# Shaping a nanobody against SRP19

Our target is the signal recognition particle 19 kDa protein, SRP19, from the TACK group of archaea.

Here is its sequence: MPKARYLRRSDRVVIFPVYIDSSKTRGEGRKVSKTKGIQSPRLSELAGACSALGYDFLVEESASHPREPTESTGVVRVLKKGRKAEMLERIAAQIKRSRSEKTEKVKDK

And here is our starting nanobody: QVQLVESGGGLVQVGGSLRLSCVVSGSILRNNVMGWYRQAPGKRREMVADIFYSGSADYAGSVKGRFTISRDNAKKTSYLQMNNVKPEDTGVYYCRLIDPPGYWGQGTQVTVSS

The two are predicted to dock like this:
Amino acid sequence: MPKARYLRRSDRVVIFPVYIDSSKTRGEGRKVSKTKGIQSPRLSELAGACSALGYDFLVEESASHPREPTESTGVVRVLKKGRKAEMLERIAAQIKRSRSEKTEKVKDK
Amino acid sequence: QVQLVESGGGLVQVGGSLRLSCVVSGSILRNNVMGWYRQAPGKRREMVADIFYSGSADYAGSVKGRFTISRDNAKKTSYLQMNNVKPEDTGVYYCRLIDPPGYWGQGTQVTVSS
């Protein structure tokens, strides 16, 4: 088996906000269907969703997506659990939930 | 256990300034993401600003240029400097942790009067 030079190369998947952004085309970098994506996700929302879903993740605030090299959006690096496509859908769904769960009026009495 | 406590709310005149503070207590992990949200009566709670541990910040369009979020990591504190306030800024302001999620402060009332 490989020795100390074998790194954890495939331990984490890189997830850019554009991957789940329903306001973007697939040519711009979206990797989920528009119906499974979320409108204009923020990096902070990706981080919160990863945390809520129990993922082990790191935030890299300065990373740029190759398709948009002049715009730094940041990225989350998430320890892979299952297929990347499923992780993207779960993260987008969690952002949708987080956005909607806090729109209720404060209930009196 | 983690608690968030806001302070600094109150009455402020249109065009005035107000500074909100949020102190996080308990065993919070490093590299957290903090945020400020607000809710006017009868409206949805909305994001105002968030801030990463590094100090990088993002703002709602309606407050950009008028509000500044900052943090002091040694004091586990987030600040929201509200300048040039408008009537639509009236509401209850909540501090929260965005990462880890699920922690909210009790809210502090900000009322903008003319």

Now the site. A target helix presents L43, S44, A47 and S51, with V59 on a nearby strand and R42 and E61 in loops. The nanobody's CDR2 loop meets the R42 and E61 side, while CDR3 lies along the helix. Numbering runs sequentially along each chain, without an antibody scheme.

Every structure and binding change you will meet is a model's prediction rather than an observation. At each step, a script mutates the running best nanobody, and we compare the two.

## 1. F52D

We begin with F52D in CDR2, which underperforms the starting design in silico. The nanobody's F52 rests against target L43, S44, V59 and E61; with aspartate there, the model cannot place the binder reliably. A small acid probably suits a partly greasy patch poorly, especially beside a glutamate.

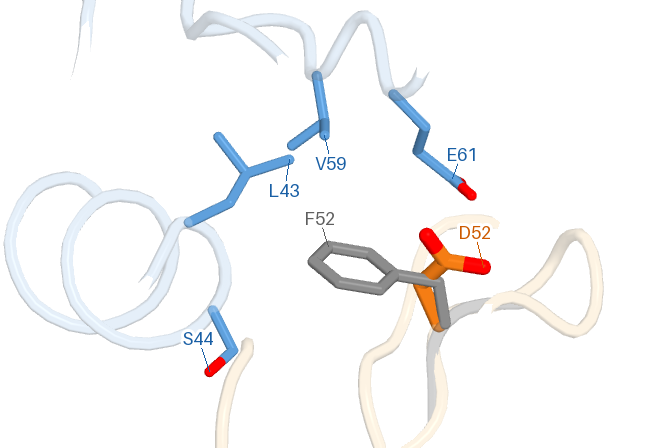
F52D overlaid on the earlier pose near target L43, S44, V59 and E61, with the old side chain gray, the new one orange and target residues blue. The close-ups each come from a single predicted structure, whose polar contacts are dashed; the text goes by what most predictions agree on, which may be fewer bonds.

## 2. F52L

F52L scores far below the starting design. Again, the ring's contacts give way to an uncertain placement. Leucine is hydrophobic too, so greasiness alone seems insufficient: the patch may need a broad, flat side chain.

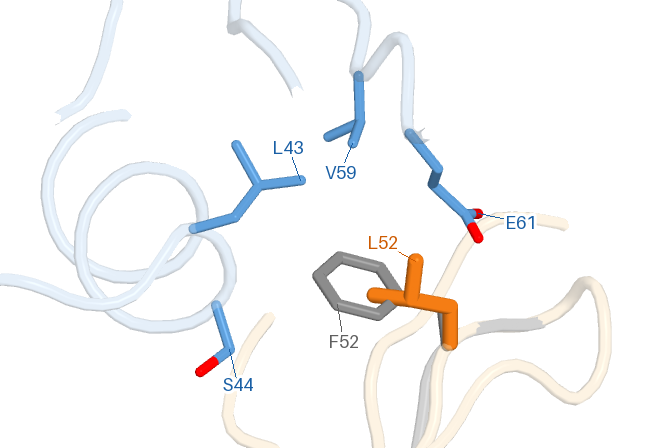
F52L overlaid on the earlier pose, beside target L43, S44, V59 and E61.

## 3. Y53R and P101G

Pair Y53R in CDR2 with P101G in CDR3, and the design outperforms the start in silico. Position 53, previously without a stable contact, makes a backbone hydrogen bond to target E61. Where proline lay against target S51 and A52, glycine only grazes S51.

The whole binder shifts. Its S54 gains a backbone bond to E61, and its I98 settles against target A47 and F57. Meanwhile, binder M47 and D50 lose their contact and salt bridge with target R42, and binder S56 loses its bond to E61. Glycine may let the loop reseat, but we cannot separate the mutations. Both carry forward.

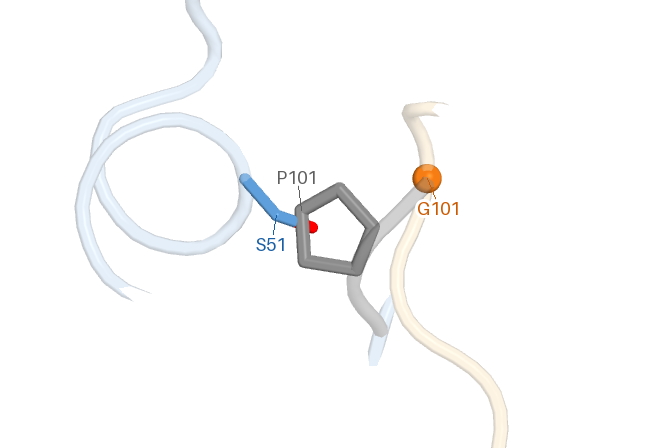
P101G beside target S51, with the old binder overlaid on the new pose.

## 4. R53P and G101K

R53P with G101K scores level with the running best, which we keep. Proline gives up the backbone bond to target E61, and lysine, like glycine, only skims target S51. Backbone bonding to S51 passes from binder P100 and G102 to D99, while P100 gains target D56 and binder I98 leaves target F57. These trades may cancel, and arginine at 53 looks dispensable.

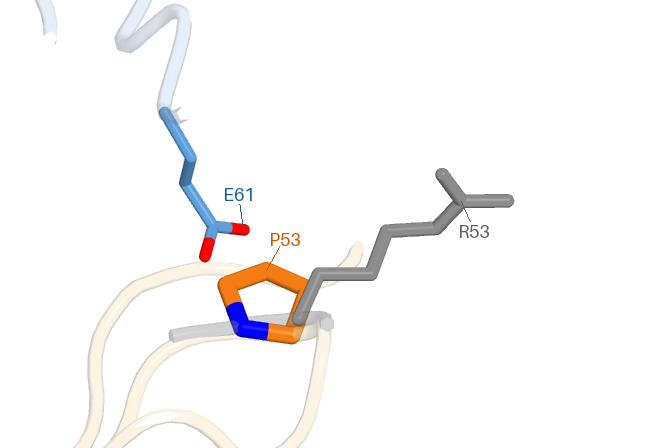
R53P next to target E61.

## 5. F52R and I98V

With F52R and I98V, the design is much less likely to bind, by the model. No dependable pose emerges. We have removed the CDR2 ring and shortened the CDR3 side chain that covered target A47 and F57. Our earlier steps make the ring a suspect, though either mutation could contribute.

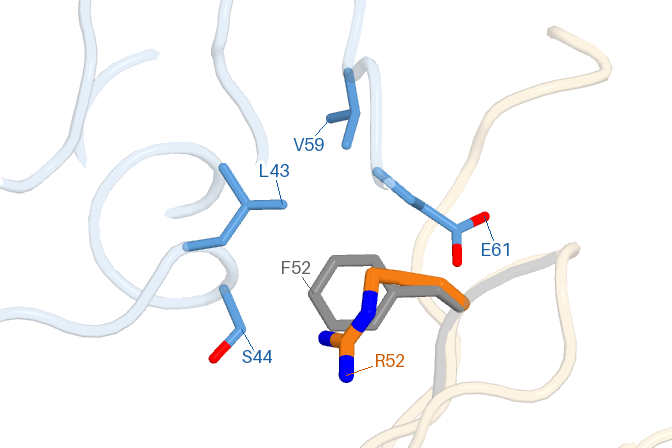
F52R overlaid on the earlier pose, near target L43, S44, V59 and E61.

## 6. G101A

G101A alone scores about the same as the running best, so glycine stays. Alanine makes the same glancing contact with target S51, and CDR3 trades contacts just as in step 4. Position 101 seems to tolerate some variety, perhaps because it sits at the margin of the interface.

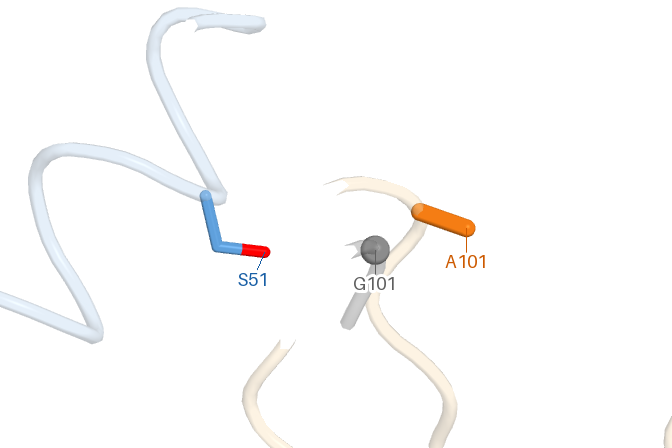
G101A beside target S51.

## 7. S56D, R96N, G102I and Y103R

Together, S56D, R96N, G102I and Y103R underperform badly in silico. The binder's placement becomes uncertain. Its S56, R96 and Y103 had only brushed target E61, G48 and D108, respectively, but G102 made a backbone bond to target S51. Isoleucine could crowd that bond, and the new aspartate could repel E61; we cannot tell which matters.

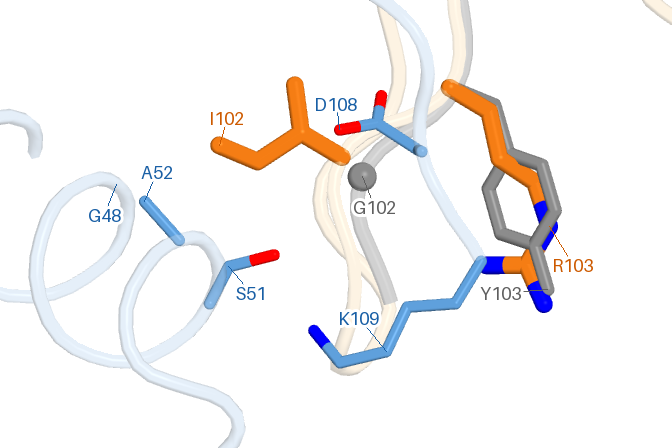
G102I and Y103R overlaid on the earlier pose, with target G48, S51, A52, D108 and K109.

## 8. R53Y and P100F

Next come R53Y and P100F, which score below the running best. Tyrosine keeps the backbone bond to target E61. At the CDR3 position, proline bonded through its backbone to target S51 and leaned on F57; phenylalanine meets target D56 instead.

The pose moves, restoring the binder's M47 and D50 contacts with target R42 but pulling its F52 off target S44. Losing proline's fit is a plausible cost, although it is not isolated here.

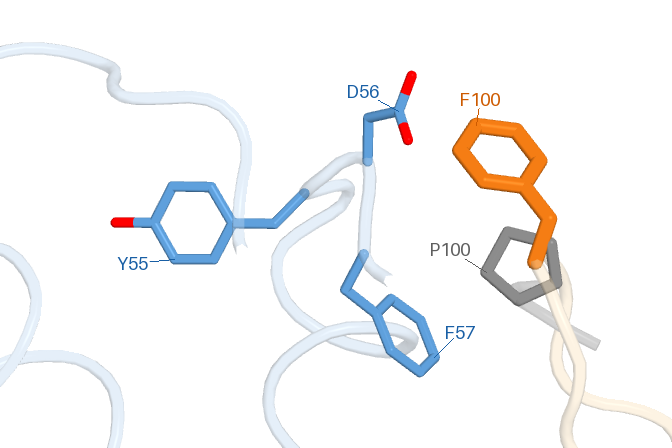
P100F near target Y55, D56 and F57.

## 9. F52H

F52H leaves the design less likely to bind, by the model. Histidine still reaches target L43, S44 and E61 in a shifted pose, but loses V59. A flat ring apparently keeps the binder seated, while this smaller, more polar one may cover the patch less well.

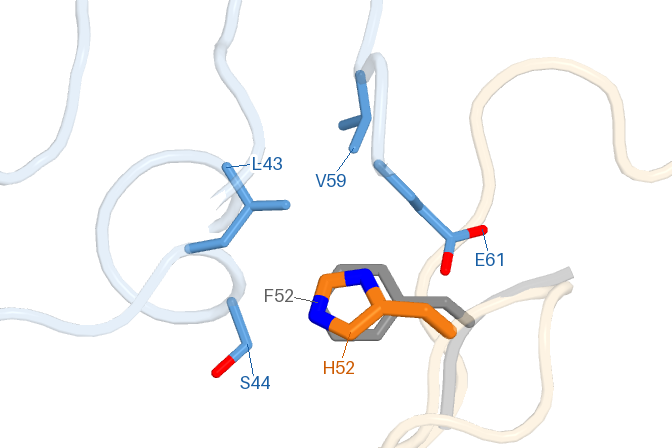
F52H among target L43, S44, V59 and E61.

## 10. R53N, Y59D, P100M and G102H

The combination of R53N, Y59D, P100M and G102H scores far below the running best. The model finds no convincing arrangement. Binder Y59 had no lasting contact, but R53 bonded to target E61, P100 lay on target F57, and both P100 and G102 bonded to target S51. Those bonds use the backbone, so altered loop shape may be responsible.

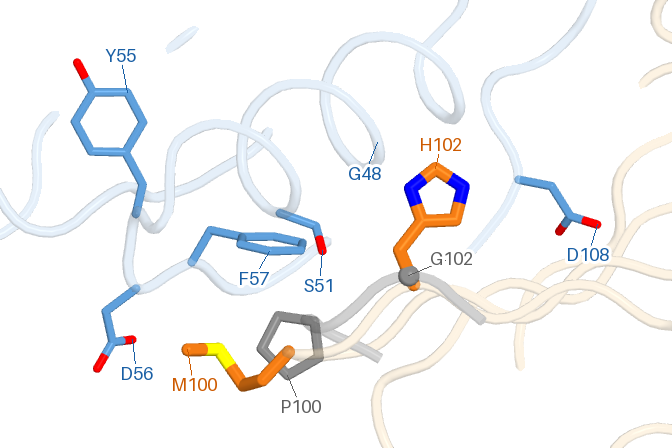
P100M and G102H with target G48, S51, Y55, D56, F57 and D108.

## 11. F52Y

F52Y outperforms the running best in silico and carries forward. The ring still lies against target L43, V59 and E61, and its contact with target S44 becomes a hydrogen bond to that residue's backbone. Binder M47 also regains target R42. Here we can credit a single mutation: tyrosine presumably supplies the broad ring this patch favors, plus a hydroxyl that finds a partner.

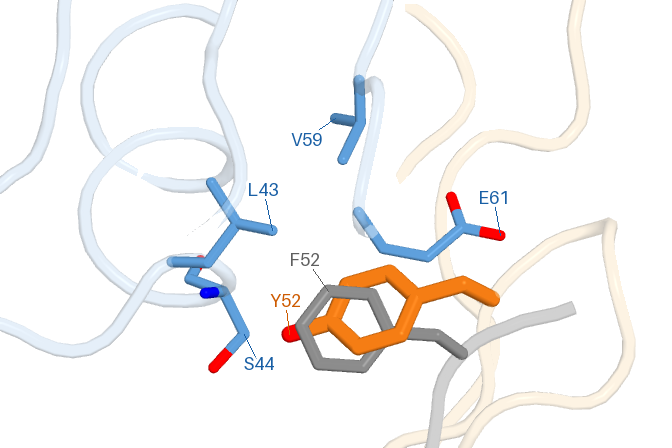
F52Y beside target L43, S44, V59 and E61.

## 12. L29S, N31S, R53Y and D99Q

Now take L29S, N31S, R53Y and D99Q: the design is more likely to bind, by the model, and becomes the running best. In CDR1, position 29 has no stable contact before or after, while position 31, previously unengaged, settles against target L58 and V59. Binder R53, by now bonding to the backbone of V59, gives way to a tyrosine whose backbone bonds to target E61. And where D99 grazed target F57, glutamine makes a backbone bond to target S51.

The pose shifts too. Binder D50 recovers its salt bridge with target R42, and Y52 presses against target S44, while binder R30 and N32 let go of target L58 and V59. The gain may come from this overall reseating, and belongs to the set.

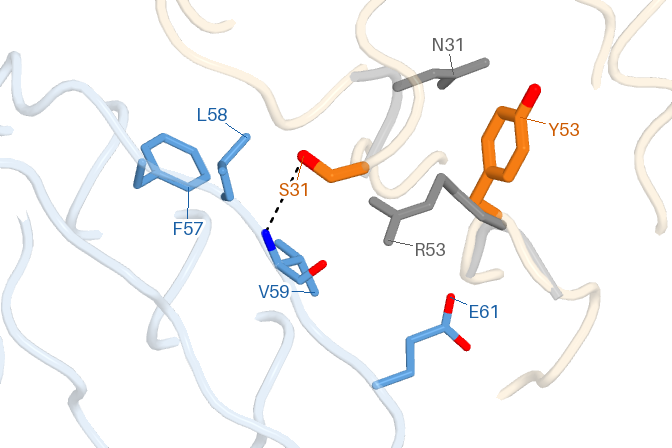
N31S and R53Y near target F57, L58, V59 and E61, with the old binder overlaid on the new pose.

## 13. Y52D

Y52D underperforms the running best by a wide margin in silico. Tyrosine covered target L43, S44 and E61 and bonded to the S44 backbone; aspartate yields no trustworthy pose. As in step 1, a short acid seems unable to stand in for the ring.

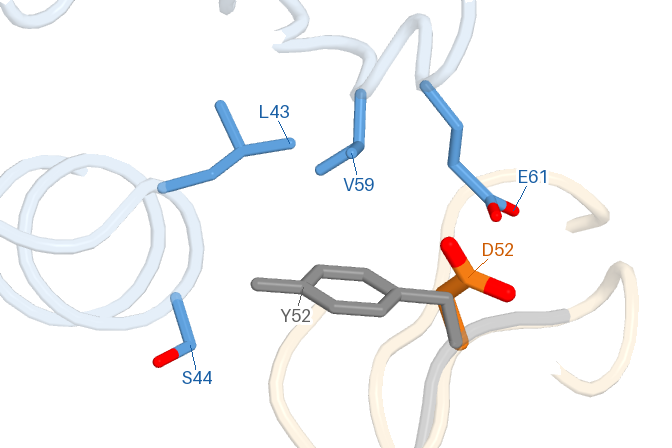
Y52D overlaid on the earlier pose, with target L43, S44, V59 and E61.

## 14. Y52R, S54D, D58E and P100R

With Y52R, S54D, D58E and P100R, we score far below the running best. The model cannot settle on a placement. Binder D58 only skimmed target R42, but we also lose the tyrosine ring, the serine bonded to target E61, and the proline resting on target D56 and F57. An acid facing E61 is probably unwelcome, though losing the ring could suffice.

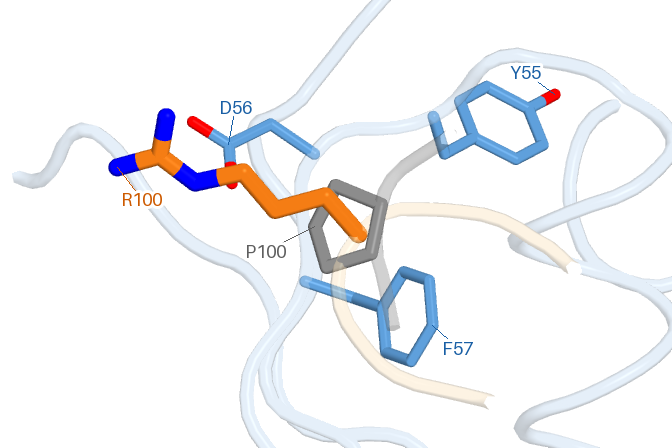
P100R overlaid on the earlier pose, near target Y55, D56 and F57.

## 15. S31N, V33I, Q99D and G101P

S31N, V33I, Q99D and G101P make the design far less likely to bind, by the model. In CDR1, isoleucine meets target S44 and V59 more fully than valine did. But asparagine loses target L58 and only brushes V59, aspartate loses the backbone bond to target S51, and binder D50 loses its bridge to target R42. Proline, like glycine, grazes S51. Three of these mutations restore starting residues, which hints that their replacements help, without telling us which.

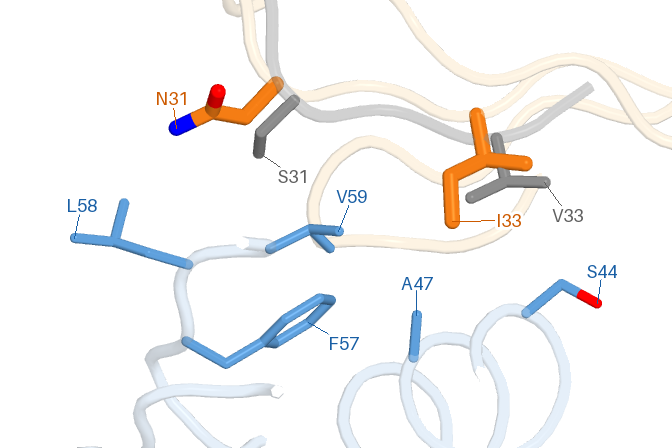
V33I and S31N with target S44, A47, F57, L58 and V59.

## 16. S31L

S31L scores below the running best. Leucine touches target L58 and V59 just as serine did, so the local contacts do not explain the drop. Elsewhere, the salt bridge between binder D50 and target R42 disappears. Perhaps a bulkier residue nudges the binder out of position, which would also fit asparagine.

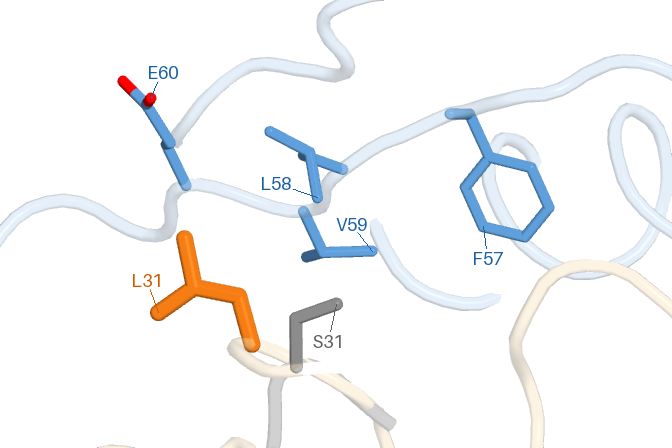
S31L beside target F57, L58, V59 and E60.

## What this target wants

Our overall best comes from step 12 and carries L29S, N31S, F52Y, D99Q and P101G, with position 53 back at tyrosine. It scores far above the start, and the model is moderately confident in its interface.

Here is its sequence: QVQLVESGGGLVQVGGSLRLSCVVSGSISRSNVMGWYRQAPGKRREMVADIYYSGSADYAGSVKGRFTISRDNAKKTSYLQMNNVKPEDTGVYYCRLIQPGGYWGQGTQVTVSS

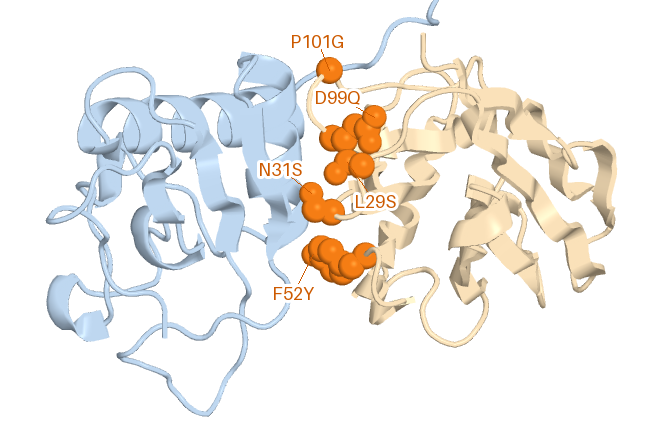
The final complex, with the target pale blue, the binder pale orange and side chains that differ from the start as orange spheres.

So what do the predictions favor? The clearest preference is a broad aromatic ring at binder position 52, ideally tyrosine, covering target L43 and S44 and bonding to the S44 backbone. Beside it, binder Y53 and S54 hydrogen-bond to target E61. Binder D50 pairs with target R42, although that bridge alone does not decide the outcome. In CDR1, a small serine at 31 is favored against target L58 and V59.

In CDR3, the favored design keeps hydrophobic I98 against target A47, G48 and F57, compact P100 against target D56 and F57, and the backbones of Q99 and G102 bonded to target S51. Binder positions 53 and 101 look more forgiving.

The predictions argue against aspartate, leucine or histidine at binder position 52, and leucine at 31. More tentatively, because these came with other mutations, they discourage arginine at 52, acids facing target E61, and bulky replacements at binder positions 100 and 102.